Client: My target is a KH domain-containing protein from Mycobacterium, possibly just one domain of it: MTPTAALFSQAKMPQGDSAVRQLAHSAMISPNPIPAALSARVPELAQQLVDIVAIARIPGVRAKVAVRSCVAGINPVSVCIGWGGLRIADVEKGLGGERIHVVAYHVDPATYVINALGCPGTGTGAAAAAEERSRRIRVRVEAHDYPRTVGKAGQNVRLASKLTGQKIEILVEKSCTADCFA

The starting design is a helical minibinder: DESLFDRMNRELRKLHKKLSPDLFWEFMKEVASLNNRLSMNEDLEGEIEKEFNEVVKKYEELAQ

How does it sit on the target?

Consultant: The predictions give it no reliable placement. Every structure and binding outcome discussed here is computed rather than measured.

Client: N9H with W25F: keep or toss, binding-wise?

Consultant: Keep; predicted binding improves, and this variant becomes the parent. The binder now has a defined pose. His9, in its first helix, rests against target Pro147, while Phe25, in its second, meets target Ala143, Val172, Glu173 and Lys174. The mutations arrive together, so neither can take the credit alone.

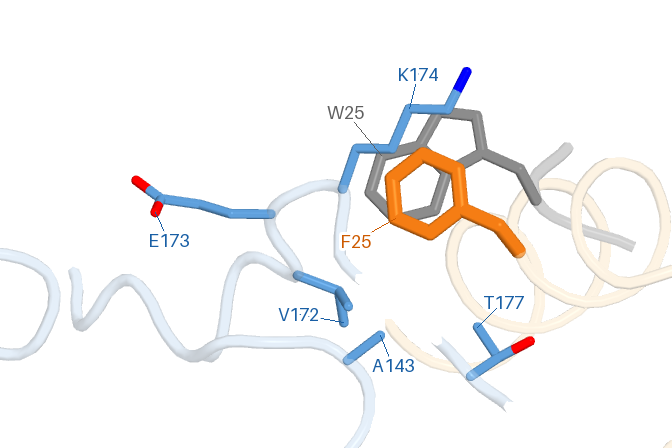
W25F beside target Ala143, Val172, Glu173 and Lys174, with the old side chain gray, the new one orange and target residues blue. Each close-up shows one of several predicted models, with close polar atoms joined by dashes; some don't hold up in repeat predictions, and the text doesn't count them.

Client: Is the variant with F5L and N36M predicted to be the better binder?

Consultant: No, predicted far worse, so the parent stays. In the parent, first-helix Phe5 touches target Ala153, and second-helix Asn36 lies against target Glu169 and Ile170, hydrogen bonding to the latter's backbone. The variant has no dependable pose. Methionine cannot replace an amide's hydrogen bonding, but losing the ring at position 5 could also be responsible.

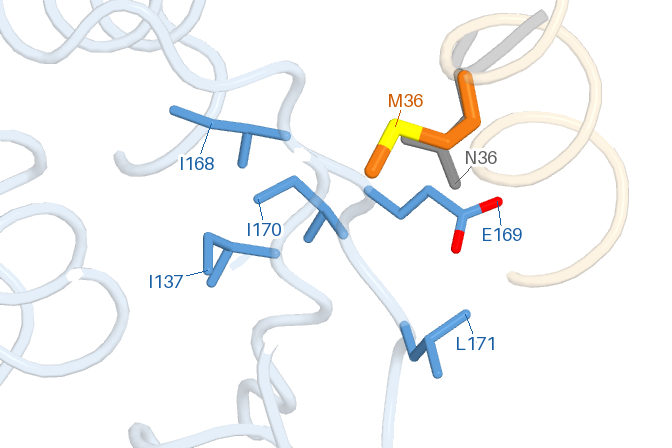
N36M near target Glu169 and Ile170, with the variant laid onto the parent's pose.

Client: Is M28Y bad news for binding?

Consultant: Yes, predicted binding suffers badly, and we drop it. Met28, in the binder's second helix, nestles among target Ala143, Tyr146, Pro147 and Val172. With tyrosine, the pose becomes uncertain. Its polar hydroxyl may be hard to accommodate in this largely nonpolar patch.

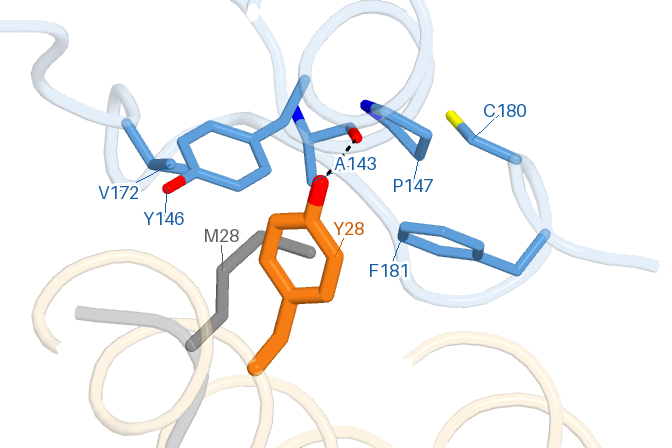
M28Y with target Ala143, Tyr146, Pro147, Val172 and Phe181.

Client: Do we keep or toss N35V?

Consultant: Keep; predicted binding improves greatly, making this the new parent. Asn35, in the second helix, only grazes target Tyr146 and Val150, whereas valine settles against Val150. A compact hydrocarbon side chain probably suits that nonpolar spot better than an amide does. Meanwhile, binder Ser3 takes over from Asp6 in packing against target Ala153.

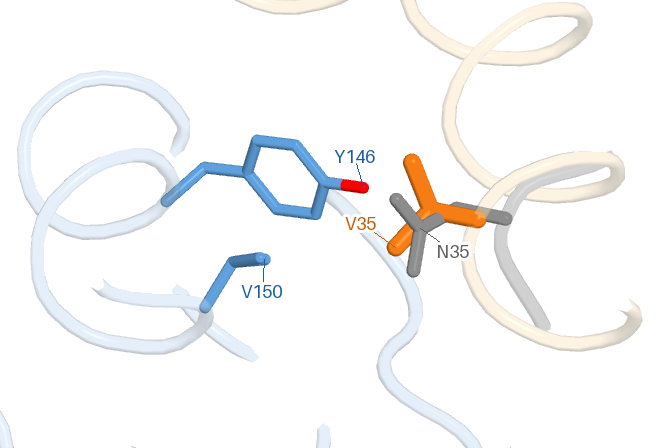
N35V beside target Tyr146 and Val150.

Client: Should M40W give the better binder?

Consultant: Yes, predicted better, and it is carried forward. Met40, in the second helix, touches target Arg136 and Glu169. Tryptophan retains those strand residues, adds Lys167 and Ile168, and hydrogen bonds to the Ile168 backbone. The likely benefit is a broad ring that both covers surface and offers an NH donor.

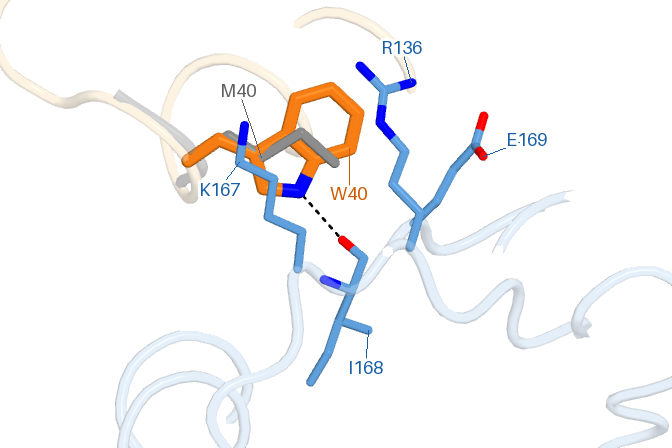
W40 after the M40W mutation, with target Arg136, Lys167, Ile168 and Glu169.

Client: Does V35K hurt binding?

Consultant: Yes, severely in the predictions, so Val35 stays. Lysine leaves target Val150 and leans on Tyr146 instead. Binder Phe5 picks up Val150, while Phe25 loses target Val172. As with asparagine, a polar side chain seems a poor match here.

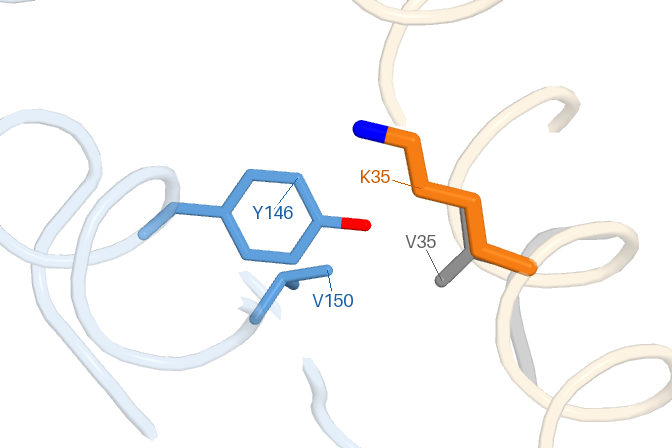
V35K beside target Tyr146 and Val150.

Client: A32L with S39D: keep or toss?

Consultant: Toss; predicted binding worsens sharply. Both sit in the binder's second helix, where Ala32 lies against target Tyr146 and Ser39 just brushes target Val157 and Ile168. The variant has no reliable placement. Leucine may crowd the tyrosine, or aspartate may bring charge too near nonpolar residues; the pair cannot tell us which.

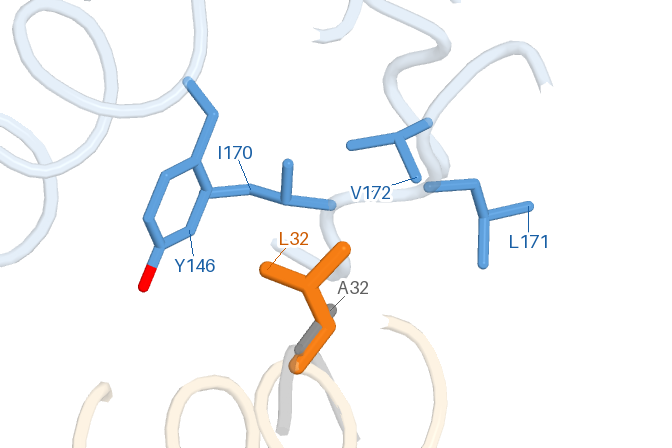
A32L with target Tyr146, Ile170, Leu171 and Val172.

Client: Is the variant with K14E and M28F expected to bind better?

Consultant: No, predicted comparable, so the parent stands. Position 14, in the first helix, makes no lasting target contact with either charge. Phe28 meets the same target residues as Met28 in this parent: Ala143, Tyr146, Val172 and Phe181.

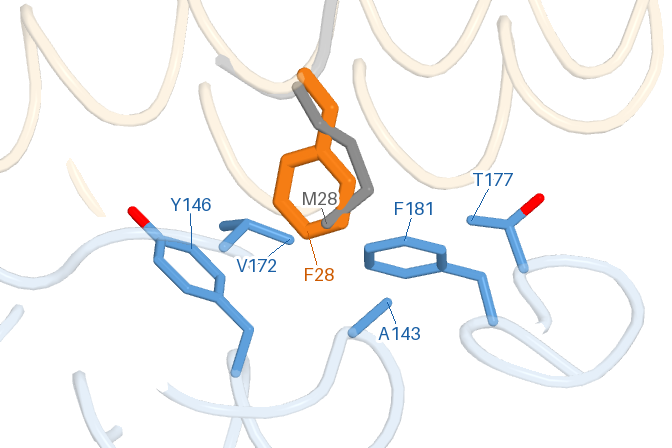
M28F with target Ala143, Tyr146, Val172 and Phe181.

Client: Is M28F alone bad news?

Consultant: No, the prediction is neutral, and Met28 stays. The contacts again match, which also suggests K14E was concealing little. Since this patch accepts a plain aromatic ring, tyrosine's hydroxyl looks the likelier cause of its trouble, although that mutation was made in an earlier parent.

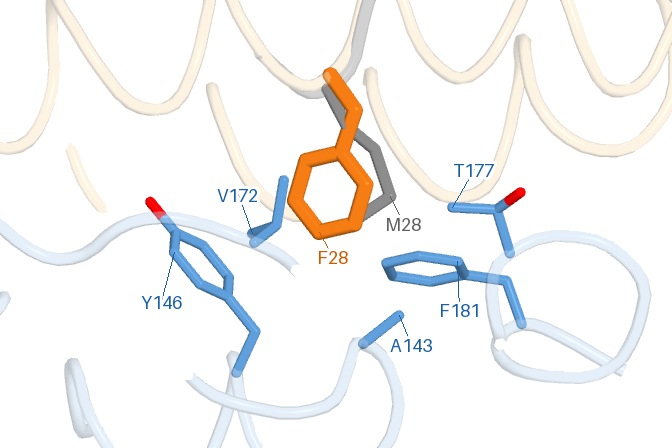
The single mutation M28F among target Ala143, Tyr146, Val172 and Phe181.

Client: Keep or toss F25Q with M28Y?

Consultant: Toss; predicted binding is much worse. Gln25 gives up Phe25's contacts with target Val172, Glu173 and Lys174. Tyr28 hydrogen bonds to the Val172 backbone and still touches Val172 and Phe181, but loses Ala143 and Tyr146. Binder Asp22 also loses its salt bridge to target Lys174, though Ser39 gains target Val157. A new hydrogen bond apparently cannot repay so much lost contact, but the blame cannot be divided between the mutations.

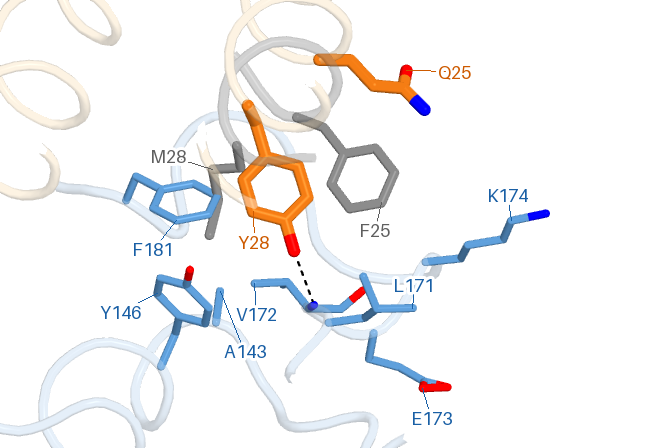
M28Y and F25Q with target Ala143, Tyr146, Val172, Glu173, Lys174 and Phe181.

Client: Is F25M predicted to be the better binder?

Consultant: No, predicted about equal, so Phe25 remains. Methionine holds on to target Lys174 but not Val172 or Glu173. This suggests the ring is dispensable when another nonpolar side chain can lie along the lysine.

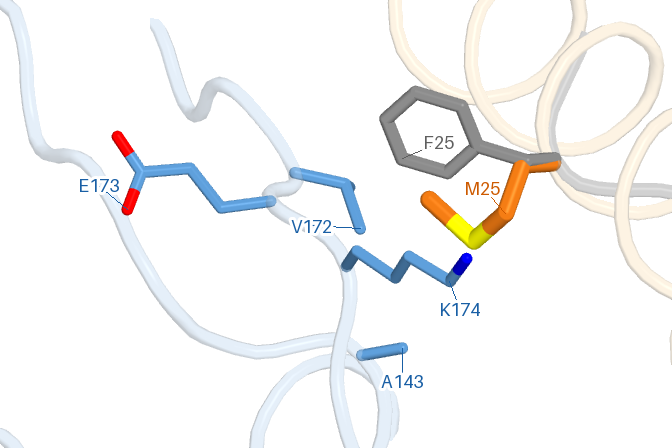
F25M near target Val172, Glu173 and Lys174.

Client: Does R13K spell trouble for binding?

Consultant: No, predicted binding hardly moves, and the parent is unchanged. At this first-helix position, arginine and lysine both rest against target Phe181. Each offers a long hydrocarbon stem and a positive tip, which may make them interchangeable here.

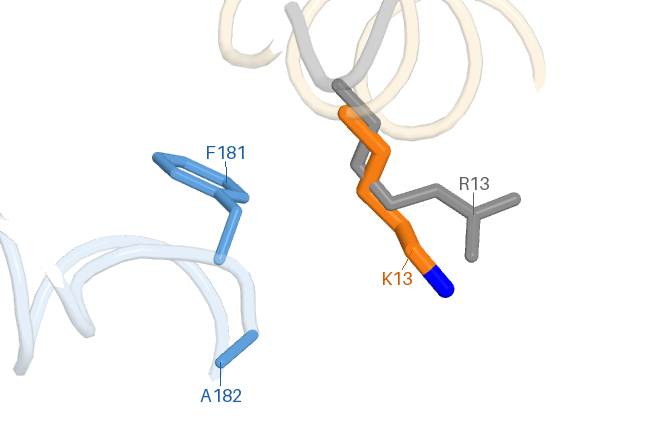
R13K beside target Phe181 and Ala182.

Client: And S3L, keep or toss?

Consultant: Toss; predicted binding worsens. Ser3, in the loop at the binder's start, fits against target Ala153. Leucine scarcely reaches it, and binder Asp6 packs there instead. A small residue seems to fit this loop more closely, despite leucine's larger nonpolar surface.

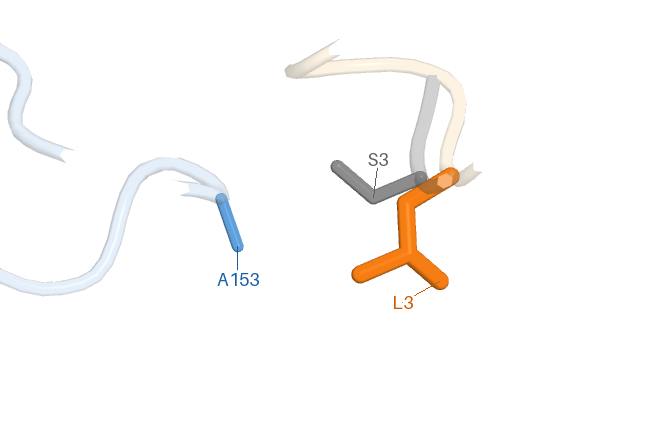
S3L beside target Ala153.

Client: Would D6W make the better binder?

Consultant: No, predicted worse, so Asp6 stays. From the first helix, it hydrogen bonds to the backbone of target Ala153, which tryptophan only skims. Binder Ser3, His9 and Phe24 also lose their contacts with target Ala153, Pro147 and Phe181, respectively, while Met28 gains target Cys180. The bulky ring may both remove a polar anchor and shift the binder.

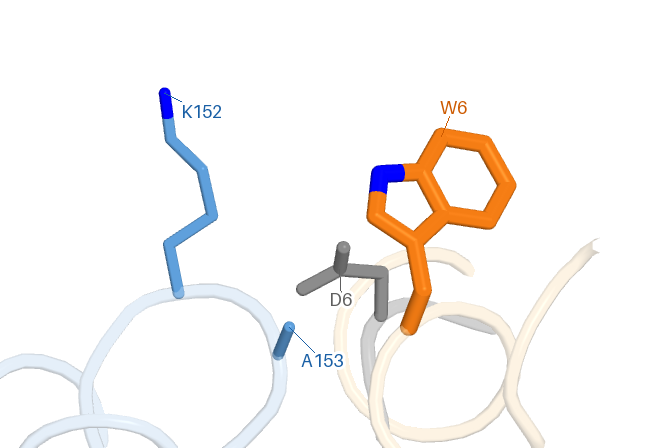
D6W near target Lys152 and Ala153.

Client: Is E42F bad news?

Consultant: Yes, predicted binding suffers, and we leave it out. Glu42, in the loop after the binder's second helix, forms a salt bridge with target Arg158. Phenylalanine still touches that arginine, but ring contact seems a poor substitute for an opposite charge.

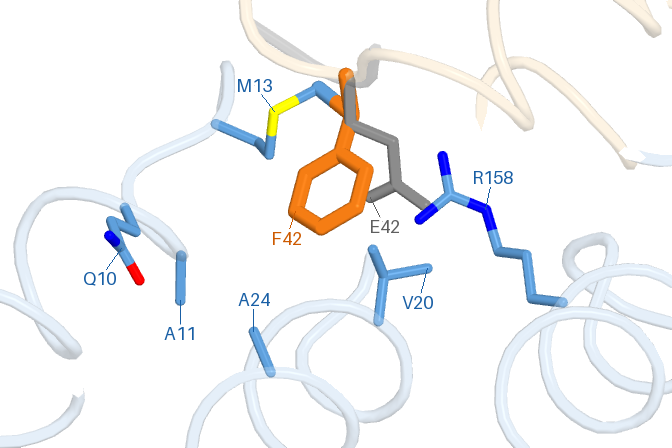
E42F with target Gln10, Ala11, Met13, Val20, Ala24 and Arg158, the old binder laid onto the new pose.

Client: W40F: keep or toss?

Consultant: Toss; predicted binding weakens. Phenylalanine still meets target Arg136, Lys167, Ile168 and Glu169, but the hydrogen bond to the Ile168 backbone disappears. Like methionine, it has no side-chain donor, which points to tryptophan's NH as valuable, though ring size may also count.

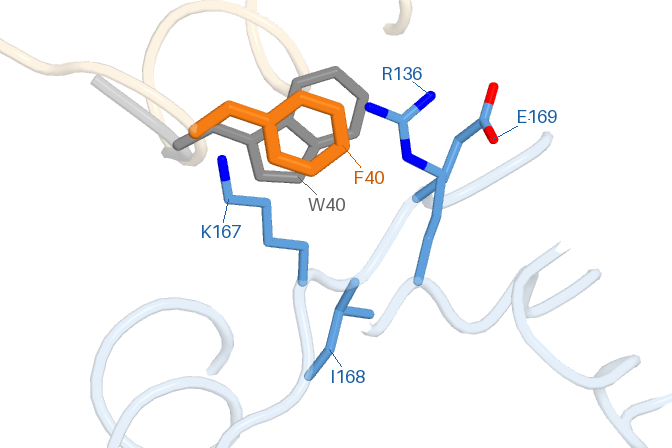
W40F with target Arg136, Lys167, Ile168 and Glu169.

Client: Which design comes out best overall?

Consultant: The one carrying N9H, W25F, N35V and M40W. It has a confidently modelled interface and is predicted to bind far better than the start. Its sequence is: DESLFDRMHRELRKLHKKLSPDLFFEFMKEVASLVNRLSWNEDLEGEIEKEFNEVVKKYEELAQ

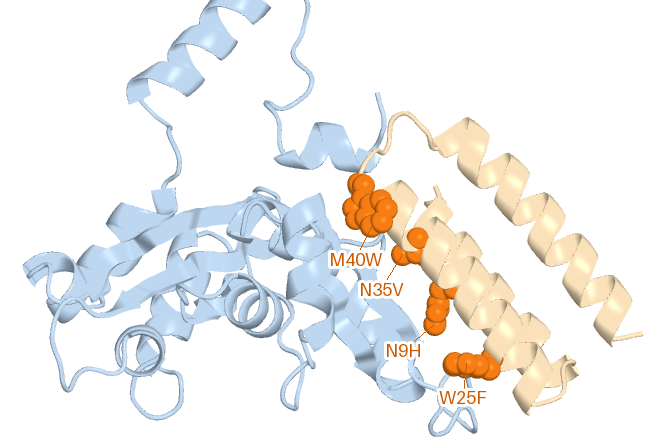
The final complex, with the target pale blue, the binder pale orange and side chains that differ from the start as orange spheres.

Client: So what does this target want from a binder?

Consultant: The predictions favor nonpolar packing against the target helix bearing Ala143, Tyr146 and Val150. That means methionine or phenylalanine at binder position 28 and a compact valine at 35, with Ala32 between them. Phenylalanine or methionine serves at 25, beside target Lys174. Binder His9, Leu12, Arg13, His16 and Phe24 gather around target Phe181, and lysine works equally well at 13.

They also favor polar anchors around that packing. Trp40 and Asn36 hydrogen bond to the target's strand backbone at Ile168 and Ile170, and Asp6 to its loop at Ala153, alongside small Ser3. Binder Glu42 and Asp22 pair with target Arg158 and Lys174.

The predictions argue against tyrosine at 28, asparagine or lysine at 35, bulky residues at 3 and 6, and trading away the donor at 40 or the negative charge at 42. Treat F5L with N36M, A32L with S39D, and F25Q with M28Y as combinations to avoid, remembering that only M28Y among them also appears alone.